Side-chain swaps in a nanobody directed at D-dopachrome decarboxylase

The target is D-dopachrome decarboxylase: MPFLELDTNLPANRVPAGLEKRLCAAAASILGKPADRVNVTVRPGLAMALSGSTEPCAQLSISSIGVVGTAEDNRSHSAHFFEFLTKELALGQDRILIRFFPLESWQIGKIGTVMTFL

The starting binder is a nanobody, numbered sequentially along its chain: ELQLVESGGGLVQAGGSLTVSCAASGDVFRIHLMGWSRQAPGKERELVAEIVDEDIIYYADTVKGRFTISRDNAKNTLYLQMNSLKPEDTAMYYCAARTYTDEYSFEYHWGQGTQVTVSG

Predicted structure:
Amino acid sequence: MPFLELDTNLPANRVPAGLEKRLCAAAASILGKPADRVNVTVRPGLAMALSGSTEPCAQLSISSIGVVGTAEDNRSHSAHFFEFLTKELALGQDRILIRFFPLESWQIGKIGTVMTFL
Amino acid sequence: ELQLVESGGGLVQAGGSLTVSCAASGDVFRIHLMGWSRQAPGKERELVAEIVDEDIIYYADTVKGRFTISRDNAKNTLYLQMNSLKPEDTAMYYCAARTYTDEYSFEYHWGQGTQVTVSG
């Protein structure tokens, strides 16, 4: 069950409409997960500095049970998410960072319990 | 078991073109993505291109605009069309496939490689 959080200092009117749905579909393909298991949040208009600069930038946080636990997997994920994000946001590769957070099933609450018991 | 067999490598003059192919057989239904990596003598293996399905594509900056990756799912064959070849493109080219092992894990399969040598 992936969770994606995209933070950007781009104002909301500079973020393409429907980005959350397209990012959900892209993440399902890139991470190899069912699209109905992908959760996306897009947060525009934030005060941000990336590598010491407040120029337009974005940060993507990816949390997932499985599939993000190795360098080789994450290198491939990073390659594809960068292609997606540079195209969608019109940002250079040096203005985007991605963080990966492996989750255990007990770290996700759902329906009053955790994913371990579902 | 999934097997990957590369072909099409060879010697080509600088500025020339070459297509390498990778035929996948066996458990092809478990393939999540395919790609090409290369390794020159004395260098680390580097990713060249990857494709998810037929339309989510990555290229390394060093080959962008010159190389084209494509995948024929009916034939289970991956292609890399290499144009405007340079001596620095000389390397062993490896086909790779990442397969699902379960809901949470991937496994990688590699071919034996095909040598591309760019003279001149």

Every structure described here, and every gain, loss or lack of change in binding, is computed rather than measured.

1. The first swap is Y to W at position 108, in the binder's CDR3, where the tyrosine rests against target E72 and hydrogen-bonds to D73. According to the structural model, the swap increases binding, and the variant becomes the incumbent, the best design so far. The tryptophan keeps both contacts and also reaches target S76, so its larger ring probably covers more of this helix.

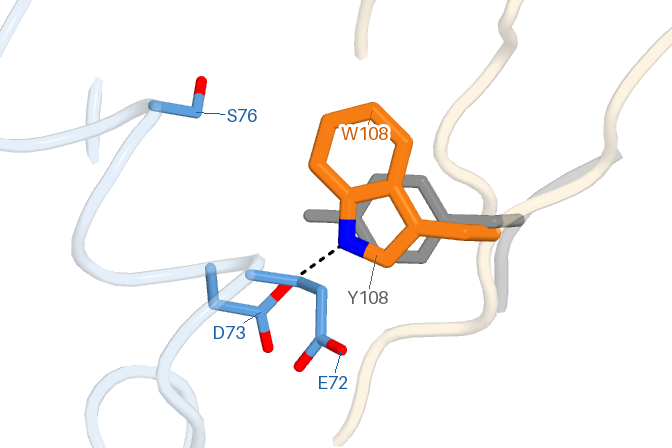
Y to W at position 108, with the old side chain in gray, the new one in orange, and target E72, D73 and S76 in blue. The close-ups each come from a single predicted structure, whose polar contacts are dashed; the text counts only contacts that most of the models share.

2. Y to D at position 104 replaces a CDR3 ring that lies against target I65, at a residue whose backbone pairs with that of target V67. The variant's predicted affinity stays about level with the incumbent's, and the swap is set aside. The aspartate forms a salt bridge with target K33, but both old contacts go, as does binder E103's backbone hydrogen bond to K33. Gain and losses may cancel.

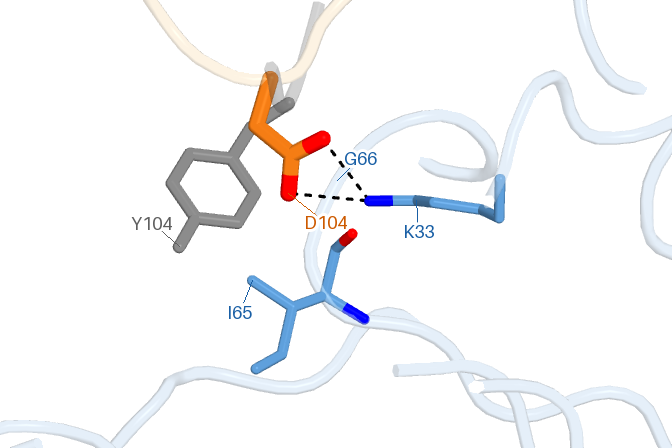
Y to D at position 104, beside target K33, I65 and G66.

3. This step combines V to H at position 52 with D to H at position 53, both in CDR2. The valine sits against target S29 and H80, while the aspartate only grazes S29. When both histidines enter the binder, predicted affinity falls sharply. Binder H52 touches target I30 and H80, and H53 remains peripheral. A polar ring may suit the valine's niche poorly, though neither swap is tested alone.

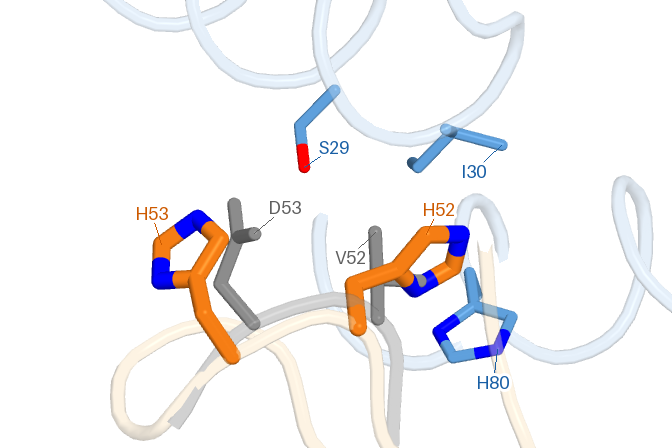
Histidine swaps at positions 52 and 53, near target S29, I30 and H80.

4. Y to L at position 104 again removes the ring beside target I65. In the model, this leaves binding essentially unaffected, and the incumbent stands. Leucine preserves both the packing against I65 and the backbone pairing with target V67, which suggests that neither needs an aromatic side chain.

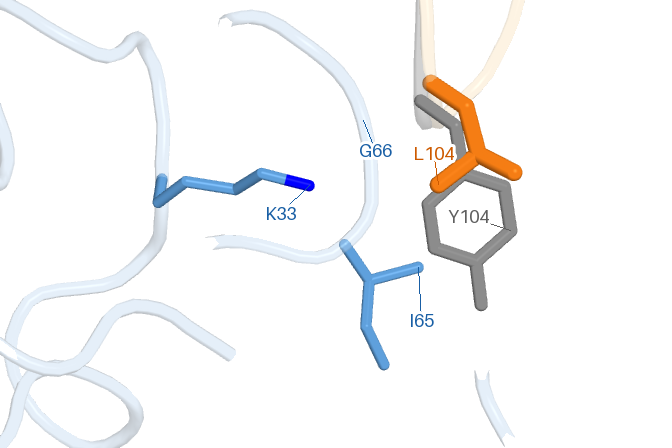
Y to L at position 104, beside target K33, I65 and G66.

5. Y to Q at position 58 changes a CDR2 residue lying across target A79 and H80. The variant's computed affinity sinks far below the incumbent's. The nanobody can no longer be placed reliably on the target, so its new contacts are unknown. A flexible amide is probably a poor substitute for a broad ring against this helix.

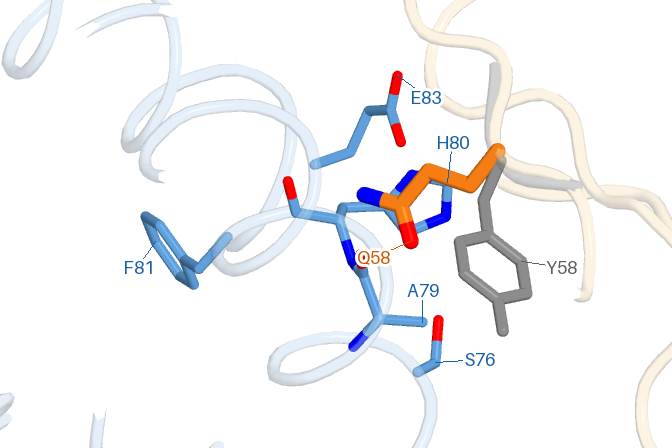
Y to Q at position 58, overlaid on the earlier design's pose near target A79, H80 and E83.

6. F to L at position 106 alters a CDR3 side chain in contact with target V67 and D73. With leucine in the binder, modelled affinity falls. Both contacts persist, but binder R98 loses its salt bridge to D73. The phenyl ring may fill this space better and help hold its neighbours in place.

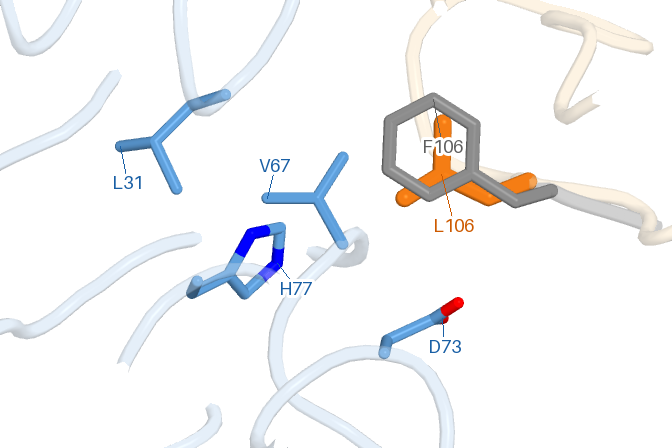
F to L at position 106, among target L31, V67, D73 and H77.

7. T to V at position 101 exchanges a hydroxyl for a methyl group at a CDR3 residue with no lasting target contact. According to the model, this increases binding, and the variant becomes the incumbent. The valine makes no persistent contact either, so the contacts do not explain the gain.

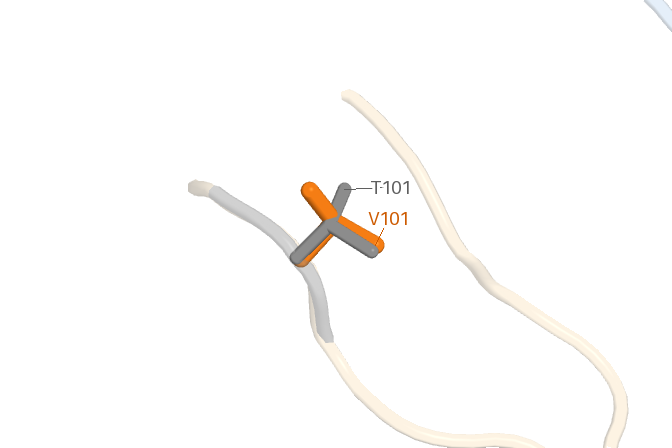
T to V at position 101, with no target residue near enough to draw.

8. Y to N at position 58 replaces the ring that, in the incumbent, leans on target A79. Predicted affinity drops far below the incumbent's. No dependable bound arrangement emerges, as with glutamine, strengthening the inference that a small polar group cannot supply the packing needed here.

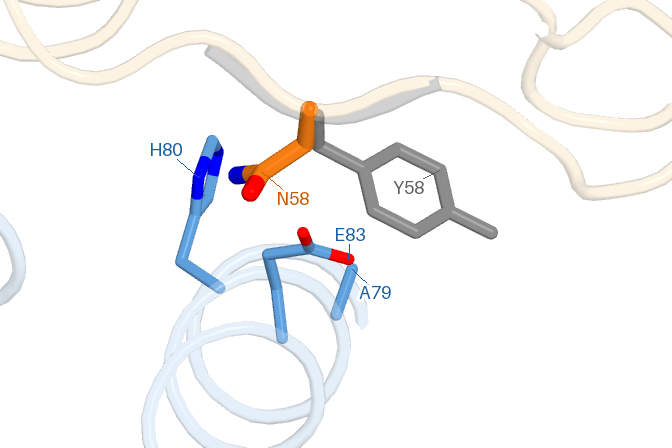
Y to N at position 58, overlaid on the earlier pose beside target A79, H80 and E83.

9. Y to V at position 104 comes with F to D at position 106. The tyrosine meets target I65 and the V67 backbone, and the phenylalanine meets V67 and D73. Once both swaps are in the binder, expected affinity falls steeply. The model settles on no trustworthy complex. Placing a carboxylate beside the target's acidic D73 is a plausible cause, but the two effects are not separated.

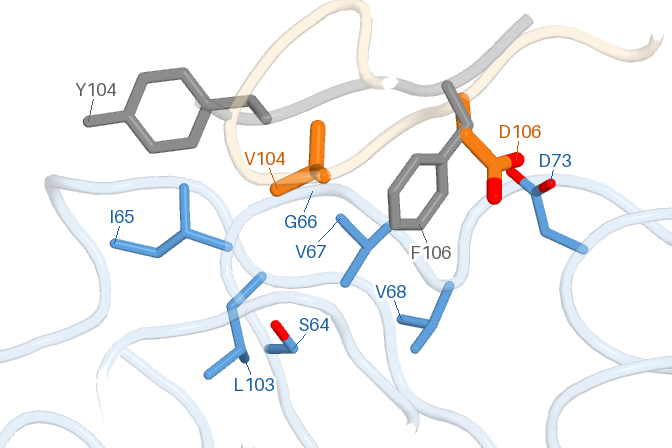
Y to V at position 104 and F to D at position 106, overlaid on the earlier pose near target I65, V67 and D73.

10. In CDR2, I to L at position 56 accompanies Y to W at position 58, where the old residues touch target H80 and A79 respectively. The model finds binding little changed, and neither swap is kept. The leucine shifts to target S29 and I30, the tryptophan covers A79 and H80, and binder V52 loses S29. Packing seems merely redistributed, with another aromatic ring tolerated at 58.

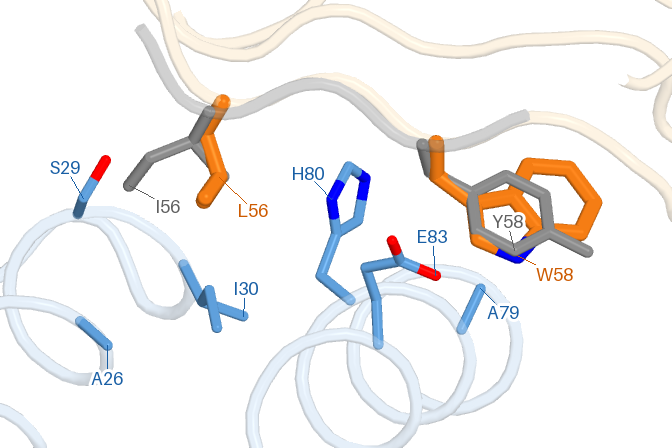
I to L at position 56 and Y to W at position 58, near target S29, I30, A79 and H80.

11. E to N at position 50, in CDR2, is paired with S to V at position 105, in CDR3. The glutamate hydrogen-bonds to target S76 and H80, whereas the serine just brushes V67. The variant's predicted affinity lies far below the incumbent's, and its placement is uncertain. The shorter, neutral asparagine may fail to reach the glutamate's partners, although the valine could also contribute.

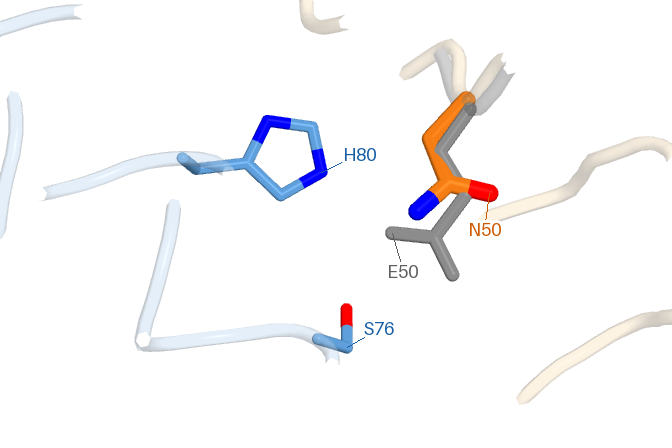
E to N at position 50, overlaid on the earlier pose beside target S76 and H80.

12. F to L at position 106 returns, now alongside binder V101, again replacing the ring against target V67 and D73. When leucine goes into this binder, computed affinity falls sharply. It retains only V67, while framework R45 gains a backbone hydrogen bond to target R75. As in step 6, the smaller side chain probably fills the site less well.

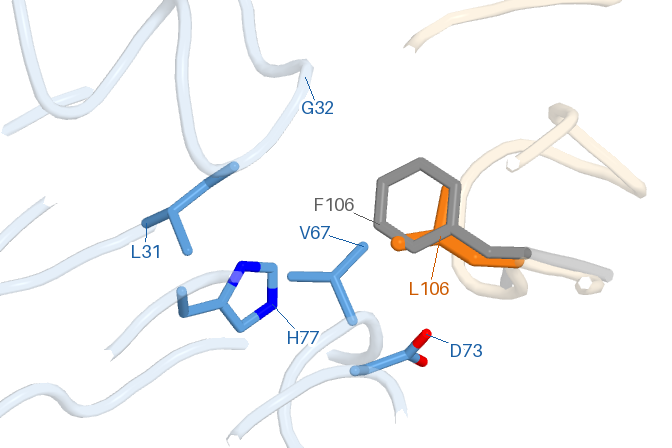
F to L at position 106, among target L31, G32, V67, D73 and H77.

13. F to Y at position 106 adds a hydroxyl to the same ring beside target V67 and D73. According to the model, this decreases binding. The tyrosine keeps those contacts, reaches target H77 and hydrogen-bonds to the L31 backbone. Elsewhere, binder I56 gains target I30 and binder V52 loses target S29. The contacts offer no clear explanation, though burying the hydroxyl may cost more than its bond returns.

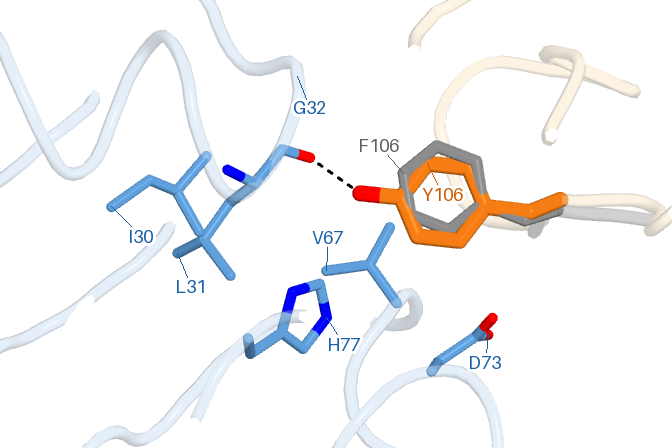
F to Y at position 106, among target L31, V67, D73 and H77.

14. R to N at position 98 joins Y to I at position 100, both in CDR3. The arginine forms a salt bridge with target D73 and hydrogen-bonds to the backbones of I30 and D73, while the tyrosine covers G32. Modelled affinity sinks far below the incumbent's, with no reliable bound structure. Losing the arginine's charge and reach, the tyrosine's flat face, or both could be responsible.

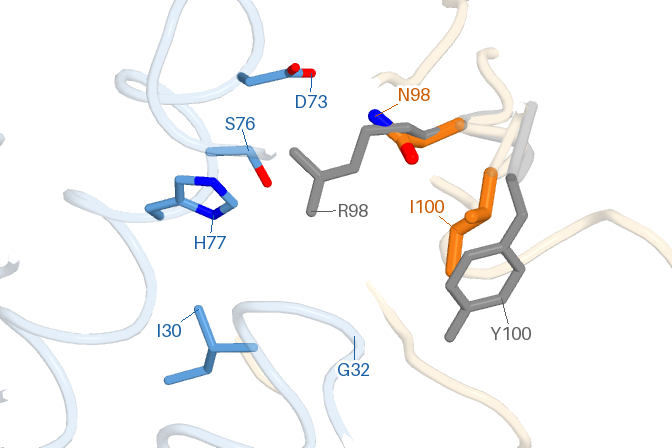
R to N at position 98 and Y to I at position 100, overlaid on the earlier pose near target I30, G32 and D73.

15. V to I at position 52 is combined with Y to D at position 104. The valine contacts target S29 and H80, and the tyrosine contacts I65 and the V67 backbone. With both swaps in the binder, predicted affinity rises, making this the incumbent. The isoleucine adds target I30, and binder Y58 regains H80. The aspartate bridges to target K33 and, unlike in step 2, keeps the backbone pairing. Fuller packing and charge pairing may both help, since the aspartate alone is neutral in an earlier design and the isoleucine is never isolated.

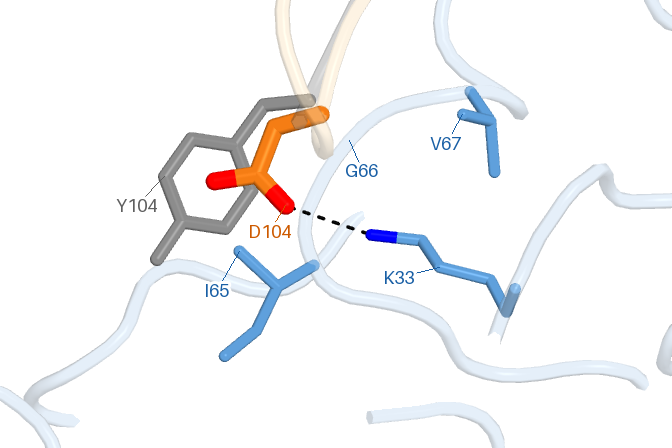
Y to D at position 104, beside target K33, I65, G66 and V67.

16. I to N at position 52 and Y to D at position 58 replace residues that together cover target S29, I30, A79 and H80. In the model, the pair greatly decreases binding, and no convincing complex forms. Two small polar groups probably strip CDR2 of much of its nonpolar contact surface.

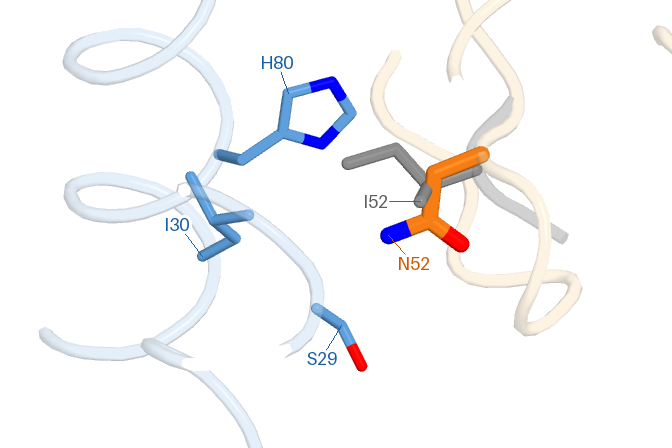
I to N at position 52, overlaid on the earlier pose beside target S29, I30 and H80.

17. I to F at position 52 and Y to L at position 58 act on the same patch of target S29, I30, A79 and H80. The variant's expected affinity ends far below the incumbent's. All those contacts survive, and the leucine adds target E83, so lost partners do not explain the result. Shape may matter here as well as hydrophobicity.

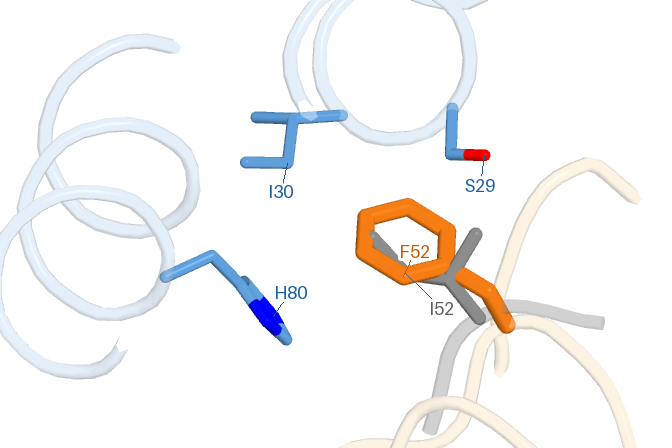
I to F at position 52, beside target S29, I30 and H80.

18. D to N at position 53 removes the charge from a CDR2 residue that only skims target S29. When asparagine enters the binder, predicted affinity roughly holds, and the incumbent is retained. The contact remains marginal, suggesting that this charge contributes little.

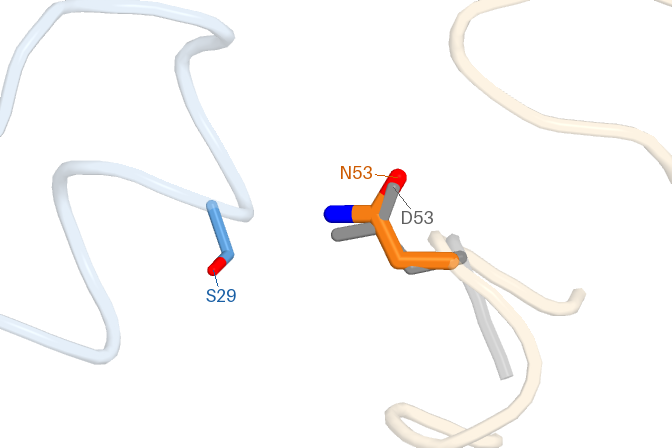
D to N at position 53, near target S29.

19. I to N at position 52 is paired with E to D at position 103, in CDR3. The isoleucine nestles against target S29, I30 and H80, while the glutamate has a salt bridge to target R37 and a backbone hydrogen bond to K33. According to the model, the pair decreases binding. The asparagine trades the packing for a hydrogen bond to S29, and the aspartate keeps K33 but loses R37. Binder R45 gains a salt bridge to target E72, and binder E54 a hydrogen bond to S29, apparently without making up for the losses.

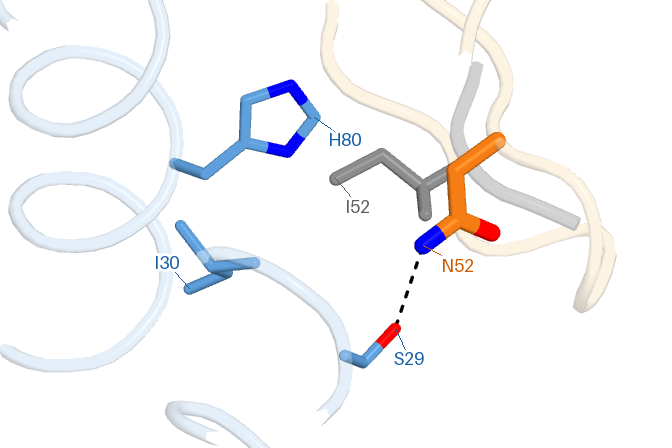
I to N at position 52, beside target S29, I30 and H80.

The best design overall is the incumbent from step 15: ELQLVESGGGLVQAGGSLTVSCAASGDVFRIHLMGWSRQAPGKERELVAEIIDEDIIYYADTVKGRFTISRDNAKNTLYLQMNSLKPEDTAMYYCAARTYVDEDSFEWHWGQGTQVTVSG

It carries V to I at position 52, T to V at position 101, Y to D at position 104 and Y to W at position 108. Its interface is modelled with confidence, and it is predicted to bind far better than the starting nanobody.

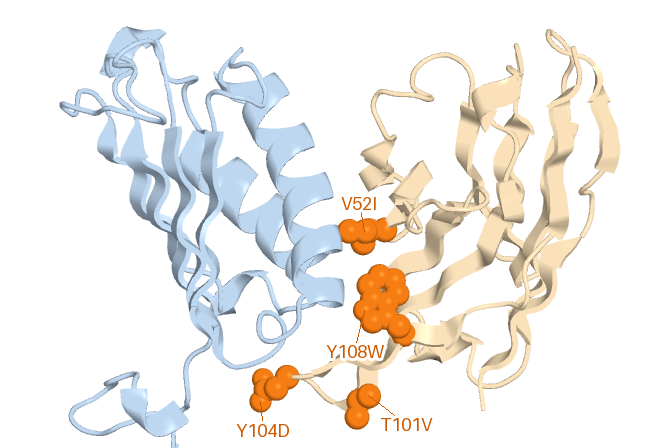
The final complex, with the target in pale blue, the binder in pale orange and the changed side chains as orange spheres.

Against the target helices bearing S29, I30, A79 and H80, the predictions favor a branched aliphatic residue at binder position 52 and an aromatic ring at 58, with E50 hydrogen-bonding nearby. In CDR3 they favor phenylalanine at 106 against target V67 and D73, tryptophan at 108 against E72 and S76, and, for unclear reasons, valine at 101. They also support keeping binder R98 opposite target D73, Y100 over G32 and E103 opposite R37, although the evidence for these, as for positions 50 and 52, comes from paired swaps. Binder position 104 is more permissive, accepting either packing against target I65 or an acid facing K33, preferably with the backbone pairing to V67 intact.

The predictions disfavor small polar residues at 58, leucine or tyrosine at 106, and combinations that put an acid at 106 or a polar or bulky group at 52. Added contacts alone do not ensure better predicted binding, and this target appears to reward side chains that extend the packing while preserving the fit already there.